The target is a phage portal protein, or possibly one domain of it: MTEELLKEAEVLVEESNEEEIEFDFLKEIELANDAGVTRTVYAPNIVPGRVYRKAISLQYQTRQRMYKNDGKGKYEKDEKGHYIPLEATEESELGLLELQEEFLVEYFNNQFTVEELRNGLDARKYQETLDHAYNSALGNPTVEVKKK

The starting design is a 68-residue minibinder: SEKERTIEYLKTIIENGTLPGYTKKEIGDLIVNYLSDKLGISKEKLKEKYSKDYLYKLATALVRKEMN

Predicted starting complex, target first:
């Protein structure tokens, strides 16, 4: 039974010959001013170690805010080894959002303020952009579908 | 409930490429644990036979099959 399931999964993986994993690093954002005129801000050519260290900090701050823990770095896990989610509140979600905003500003080497970010970045791209900067700094892949 | 949580976390990984608050290593461990439980194959054998990318693809195929 399980051997048959593995073979079925392997066939599905082999039939899917379209996907390659590439790192797609966040290179730029567009910020609008009060008149709605946009400017392009470019990320530095490298992610400095200072920014990398802050991405690690954000990762653990996210963990602390989202999952059950004792406040001393020990996290409750279920029998499958998964962290157990806390119930989200307005305070916890906006607090995490602020940390992500601060990180994005640092990722762009402080070329804009959090206020400029909040006022200038299209809300439809907002969370996506925050996540992209975080993943870029940590070297996490962004999957794109390609023909070959 | 734990099975449901496993599927939700894997779904998030597949859709977003990450899971909030998890390291890359922890995400890999979740994938290997899922495959080991689902397929009845030891984690060690899975890691010996398949690359990390292939394990990710196997988990994706199985999660999508279970969702349907």

The site has two main parts. The target's N-terminal helix presents Leu5, Leu6, Ala9, Leu12 and Val13, a hydrophobic strip edged with glutamates, to the binder's second and fourth helices. The target loop from Asp78 to Pro85, together with Arg63, Met66 and Tyr67, meets the binder's first two helices and the loop between them.

All structures and outcomes here are computed, not measured. Each variant is built on the best design so far, the incumbent, and compared with it.

## Variant 1: K24S and D37Q

Binder Lys24 rests against target Asn140, and binder Asp37 forms a salt bridge with target Lys80. At first look, K24S with D37Q seems neutral for predicted binding, and the starting design stays. Ser24 only grazes Asn140, while Gln37 hydrogen-bonds to Lys80, which may compensate for the lost charge pair.

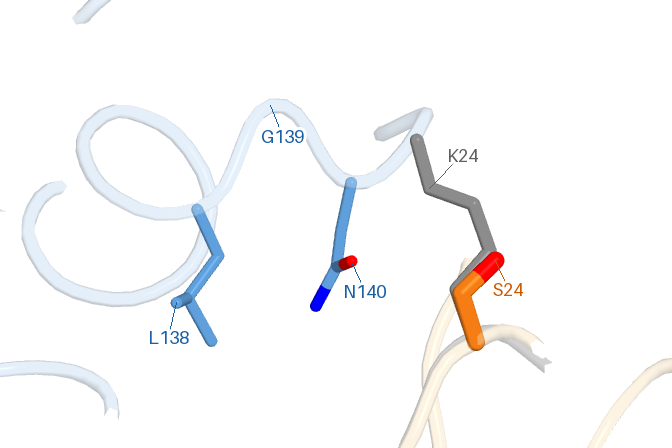
K24S near target Leu138, Gly139 and Asn140, with the old side chain gray, the new one orange and target residues blue. Throughout, dashed lines are the polar contacts of just the one model drawn; the text goes by what most predictions agree on, which may be fewer bonds.

## Variant 2: R5M and K57E

Binder Arg5 pairs with target Asp78 and lies against His82 and Pro85, while binder Lys57 touches target Val13. The R5M and K57E changes seem to hurt predicted binding and are dropped. Glu57 keeps the Val13 contact and hydrogen-bonds to target Asn17, but Met5 scarcely reaches His82, and binder Glu2 loses its hold on the same loop. Losing the arginine is the likelier cause, though neither substitution is isolated.

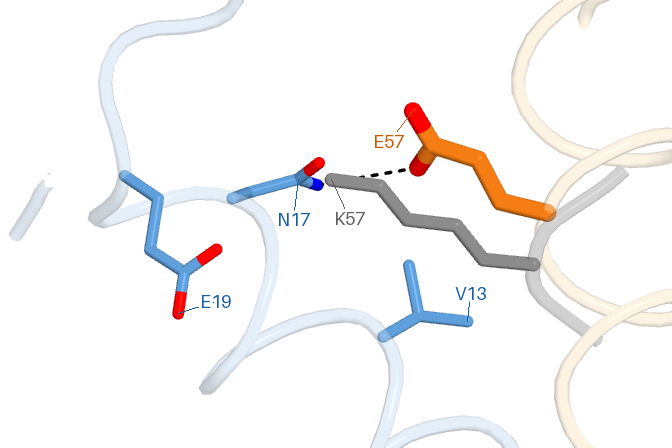
K57E with target Val13, Asn17 and Glu19.

## Variant 3: L30I

Leu30, in the binder's second helix, sits against target His82. Applied to the incumbent, L30I is predicted to favor binding and is carried forward. Ile30 touches the same histidine, so the contacts do not explain the gain. Its branching closer to the backbone may fit the space better.

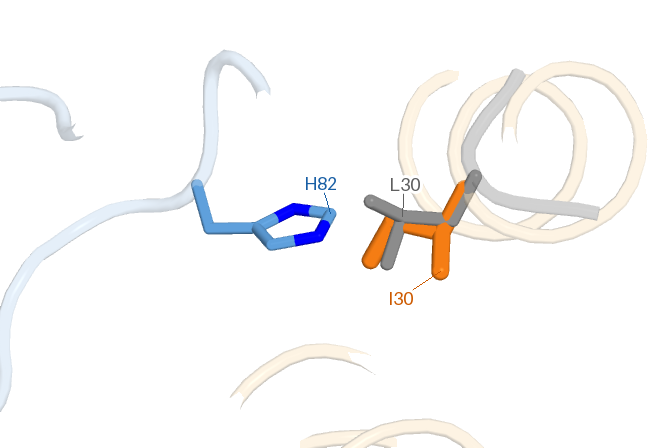
L30I beside target His82.

## Variant 4: Y22F

Binder loop residue Tyr22 lies against target Tyr67 and Tyr83 and hydrogen-bonds to the latter's backbone. Once Y22F is in the sequence, predicted affinity is lower, so tyrosine stays. Phe22 preserves the ring contacts and a backbone hydrogen bond to target Gln59. It lacks the hydroxyl that bonds to Tyr83, which probably accounts for the loss.

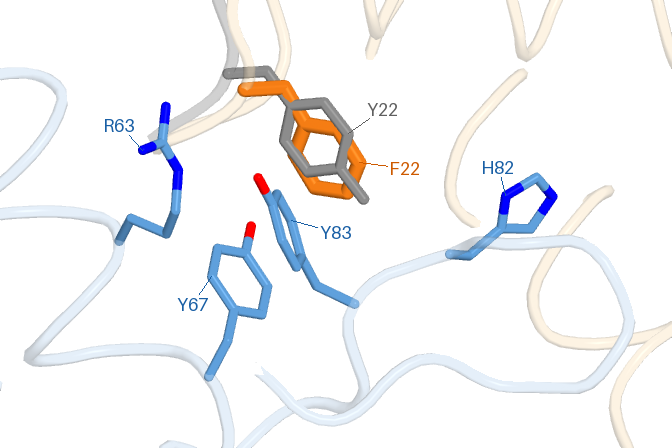
Y22F among target Arg63, Tyr67, His82 and Tyr83.

## Variant 5: P20H and L39Q

Binder Pro20 contacts target Met66, and its backbone bonds to target Tyr67. Binder Leu39 covers target Leu5 and Leu6, with a backbone bond to Thr2. A first assessment predicts that P20H with L39Q hurts binding severely, and both are discarded. The variant cannot be placed reliably on the target, so neither new contacts nor blame can be assigned.

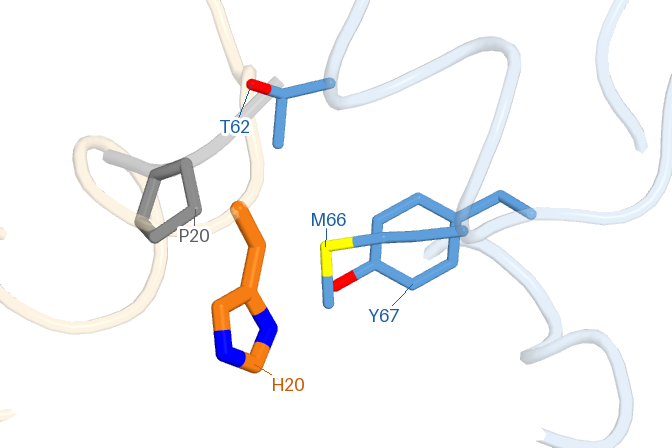
P20H with target Thr62, Met66 and Tyr67.

## Variant 6: P20H

Here only the binder's proline beside target Met66 and Tyr67 is replaced. The P20H change seems to do great harm to modelled binding and is rejected. Again no dependable bound arrangement emerges, so this substitution suffices for a large loss, and the effect of L39Q remains unknown. Proline's ring restricts the backbone and may hold the loop in shape for its hydrogen bonds.

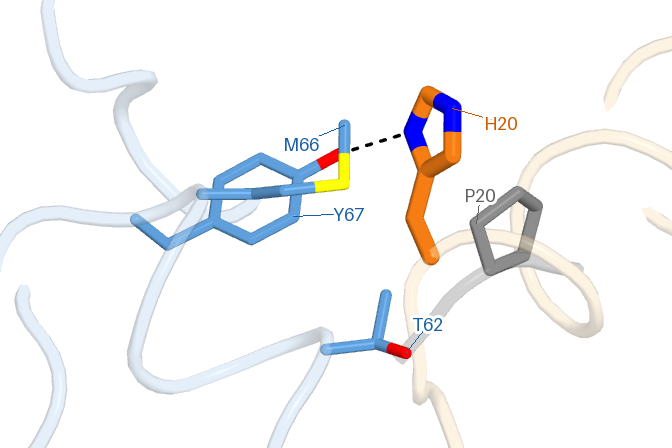
P20H near target Thr62, Met66 and Tyr67.

## Variant 7: Y9L and G17H

Binder Tyr9 touches target His82 and bonds to the backbone of Tyr83, whereas binder Gly17 has no steady partner. Applied to the incumbent, Y9L with G17H is computed to be binding-neutral and is not kept.

Leu9 retains only the His82 contact, and His17 brushes target Asn135, Asn140 and Thr142. Among other shifts, binder Arg5 gains a bond to the Tyr83 backbone, while binder Glu26 loses its salt bridge to target Arg63. Gains and losses may cancel.

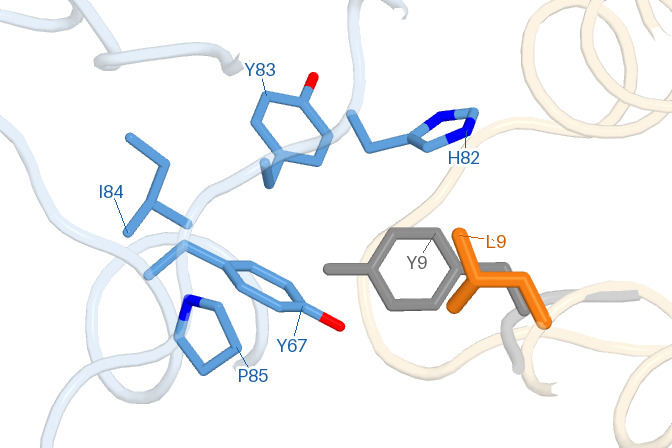
Y9L with target Tyr67, His82, Tyr83, Ile84 and Pro85.

## Variant 8: D53K

Asp53, in the binder's fourth helix, makes no lasting target contact. With D53K in the sequence, expected affinity is about the same, and the incumbent stands. Lys53 forms a salt bridge with target Glu20, but such a pair may gain little over leaving both charges in water.

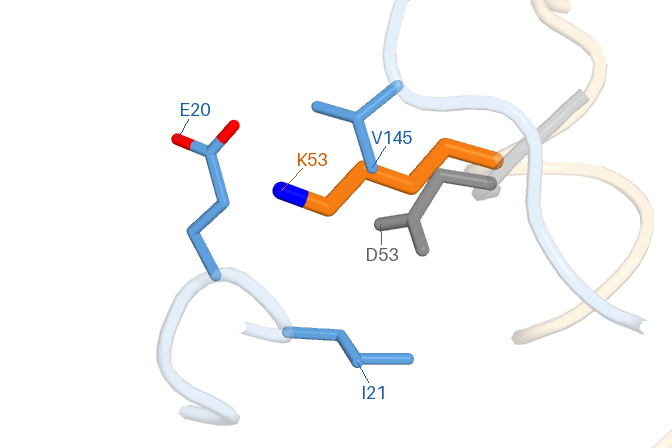
D53K with target Glu20, Ile21 and Val145.

## Variant 9: T12I and Y56L

Neither Thr12 in the binder's first helix nor Tyr56 in its fourth consistently touches the target. On a first reading, T12I with Y56L seems to help predicted binding, and both join the incumbent. The new residues also lack steady target contacts here, leaving the gain unexplained. Better packing within the binder is possible, but neither substitution can be credited alone.

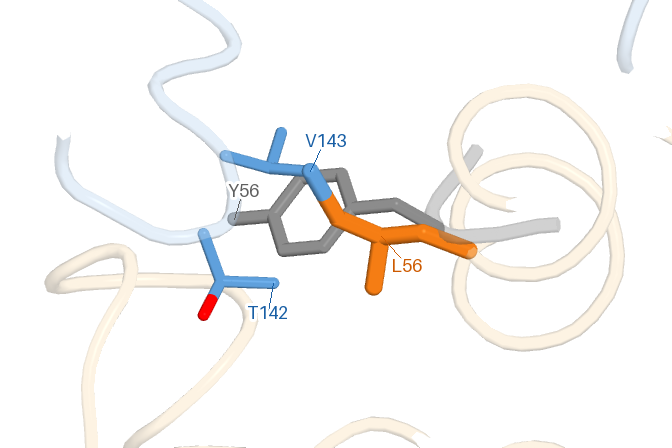
Y56L near target Thr142 and Val143.

## Variant 10: K11N and E48K

Binder Lys11 and Glu48, in the first and third helices, have no regular target partners. The K11N and E48K changes seem to do little to predicted binding and are left behind. Neither replacement engages the target, which fits the neutral result.

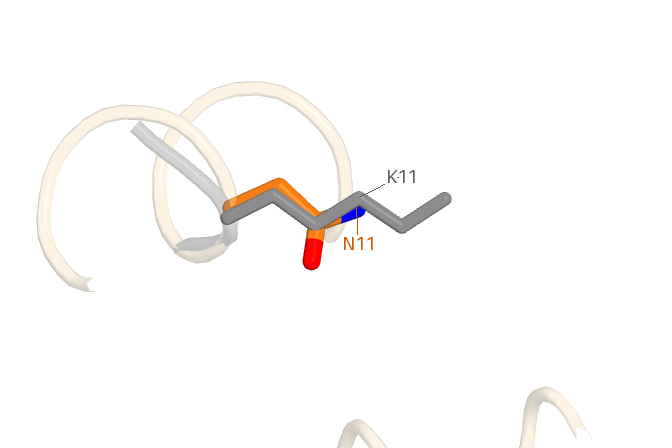
K11N, with no target residue close enough to draw.

## Variant 11: I13N and L39F

Ile13, in the binder's first helix, has no steady target contact, while binder Leu39 meets target Leu5 and Leu6. Applied to the incumbent, I13N with L39F strongly disfavors modelled binding and is rejected. Phe39 keeps leucine's contacts and Asn13 adds none, so the contacts offer no explanation. A polar asparagine might disrupt the binder's hydrophobic core, but this pair cannot establish that.

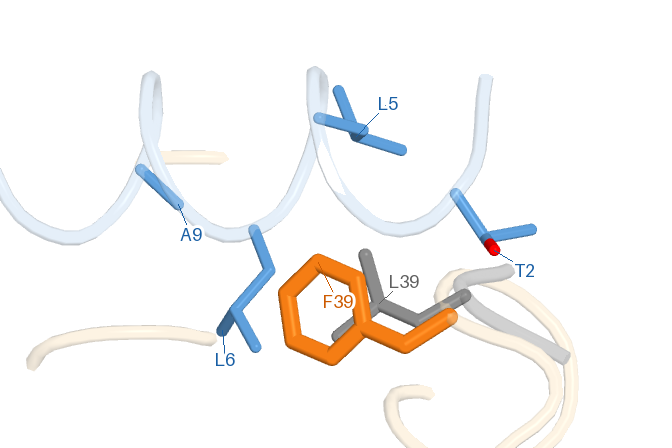
L39F with target Thr2, Leu5, Leu6 and Ala9.

## Variant 12: E2D and R5M

Binder Glu2 lies against the like-charged target Asp78 and Glu79, and binder Arg5 bridges to Asp78. Once E2D and R5M are in place, predicted affinity is far lower, and neither is kept. Asp2 remains near Glu79, Met5 has no stable contact, and binder Thr6 loses its hydrogen bond to target His82. Removing a positive charge while retaining a negative one plausibly loosens the grip on this acidic stretch.

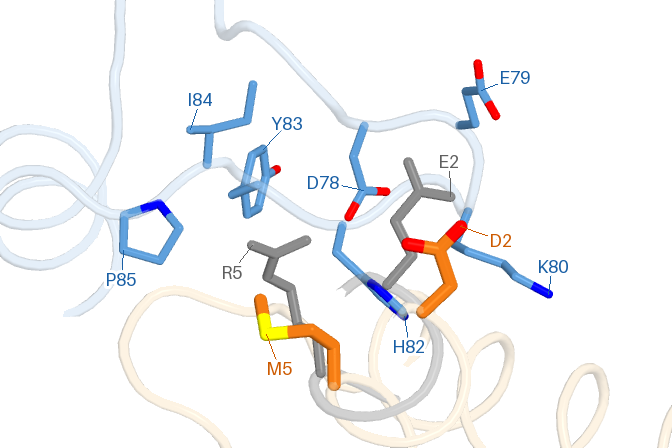
R5M and E2D with target Asp78, Glu79, Lys80, His82, Tyr83, Ile84 and Pro85.

## Variant 13: D53K

In the present incumbent, binder Asp53 skims target Ile21 and Val143. A quick comparison predicts that D53K is again binding-neutral, and the incumbent is unchanged. Lys53 makes only glancing contact with target Glu20, Ile21 and Glu144, apparently too little to matter.

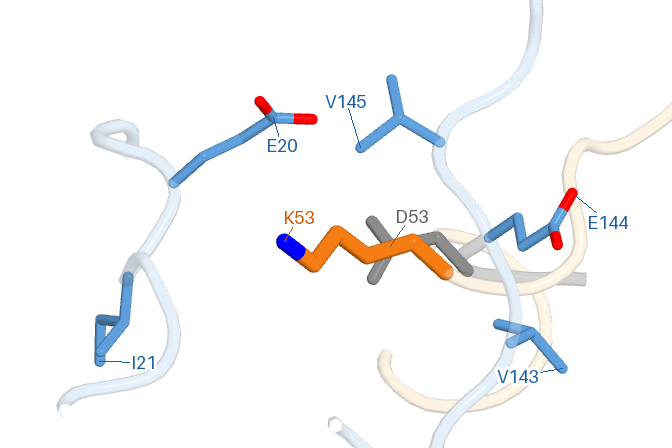
D53K with target Glu20, Ile21, Val143, Glu144 and Val145.

## Variant 14: E2S and D53K

Binder Glu2 still sits against target Asp78 and Glu79, and binder Asp53 hardly reaches the target. The E2S and D53K changes seem to help predicted binding, and both are carried forward.

Ser2 contacts target Asp78, Glu79 and Lys80 and hydrogen-bonds to Glu79, while Lys53 pairs with target Glu20. Because D53K alone is neutral on the same incumbent, E2S appears to make the difference, perhaps in concert with the lysine. Serine probably helps by exchanging charge repulsion for a hydrogen bond.

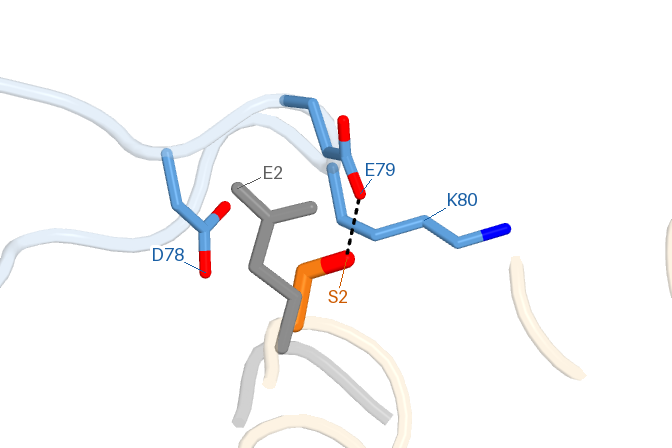
E2S beside target Asp78, Glu79 and Lys80.

## Variant 15: R5Y and G17Y

Binder Arg5 engages target Asp78, His82 and Pro85, and binder Gly17 now grazes target Pro141, Thr142 and Val143. Applied to the incumbent, R5Y with G17Y is predicted to disfavor binding heavily and is discarded. Neither tyrosine finds a steady partner. The loss agrees with the other Arg5 replacements, although replacing a flexible glycine could also strain the binder's loop.

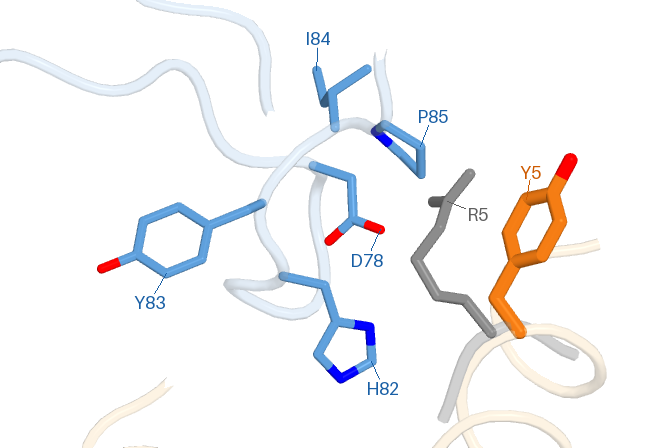
R5Y with target Asp78, His82, Tyr83, Ile84 and Pro85.

## Variant 16: L39F

Leu39, in the binder's second helix, rests on target Leu5 and Leu6. Once L39F alone is in the sequence, computed affinity is essentially unchanged, and leucine stays. Phe39 additionally reaches target Ala9, and binder Tyr50 gains contact with Leu6, but binder Lys38 loses Leu5. The strip seems to accept either hydrophobic side chain. This points to I13N as the problem in variant 11, although the incumbent has since changed.

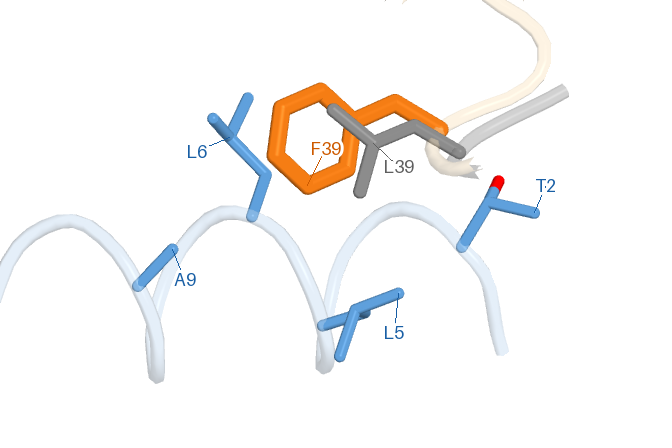
L39F against target Thr2, Leu5, Leu6 and Ala9.

## Variant 17: S2N and E26I

Binder Ser2 bonds to target Glu79, while Glu26, in the binder's second helix, touches and hydrogen-bonds to target Tyr83. The S2N and E26I changes seem to hurt predicted binding badly and are dropped. No trustworthy model of the complex results. Isoleucine's side chain cannot supply the hydrogen bond, but the larger residue at position 2 may also contribute.

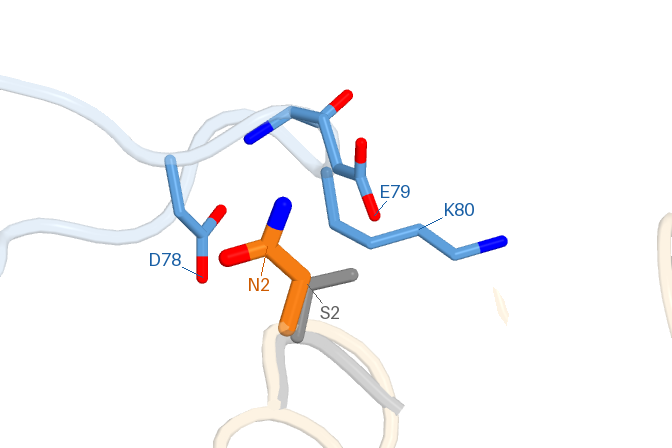
S2N, with the variant laid onto the earlier design's pose, near target Asp78, Glu79 and Lys80.

## Variant 18: E26D and L39F

Binder Glu26 bonds to target Tyr83, and binder Leu39 lies on the hydrophobic strip. Applied to the incumbent, E26D with L39F disfavors predicted binding and is not adopted. Phe39 again reaches target Ala9, and a few packing contacts appear elsewhere, but Asp26 only brushes Tyr83. Since L39F alone is neutral, E26D is the probable cause: aspartate keeps the charge but, one methylene shorter, apparently cannot span the gap.

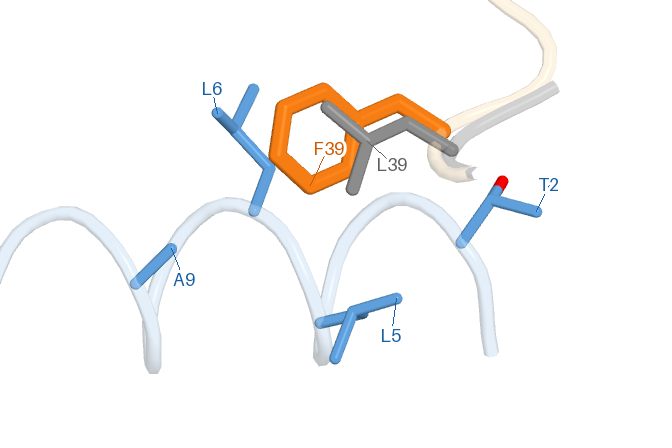
L39F near target Thr2, Leu5, Leu6 and Ala9.

## The resulting design

The best design is variant 14, which carries E2S, T12I, L30I, D53K and Y56L: SSKERTIEYLKIIIENGTLPGYTKKEIGDIIVNYLSDKLGISKEKLKEKYSKKYLLKLATALVRKEMN

Its interface is modelled with confidence, and it is predicted to bind far better than the starting design. In this model, binder Leu56 also touches target Val143, and binder Arg64 pairs with target Glu18.

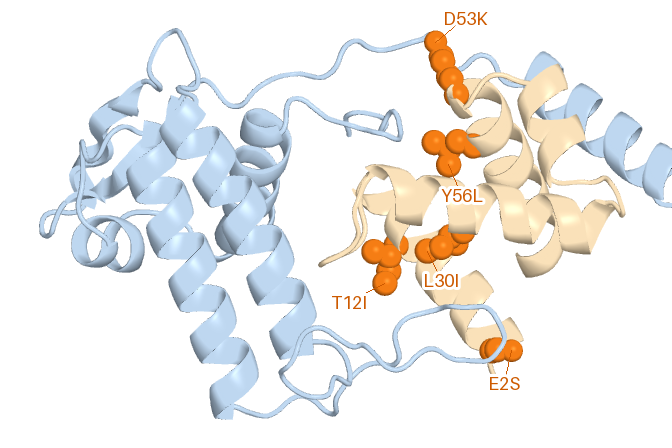
The whole final complex, with the target pale blue, the binder pale orange and side chains that differ from the start as orange spheres.

Along the target loop from Asp78 to Pro85, the predictions favor a binder with a small, neutral hydrogen-bonding residue at position 2, arginine at 5 and isoleucine at 30. They favor Tyr22 and Glu26 for their hydrogen bonds to target Tyr83, and Pro20 beside target Met66 and Tyr67.

On the target's N-terminal helix, they support leucine or phenylalanine at binder position 39. Binder Tyr54, Leu58, Ala61 and Leu62, which are never varied, cover more of the hydrophobic strip. Basic binder residues meet the surrounding glutamates, though adding Lys53 alone brings no predicted gain. Binder Ile12 and Leu56 are favored as a pair.

In the binder, the predictions argue against histidine at 20 and removal of the Tyr22 hydroxyl. With less certainty, because the substitutions come in pairs, they also disfavor an acid at 2, loss of Arg5, asparagine at 13, and a shorter or nonpolar side chain at 26.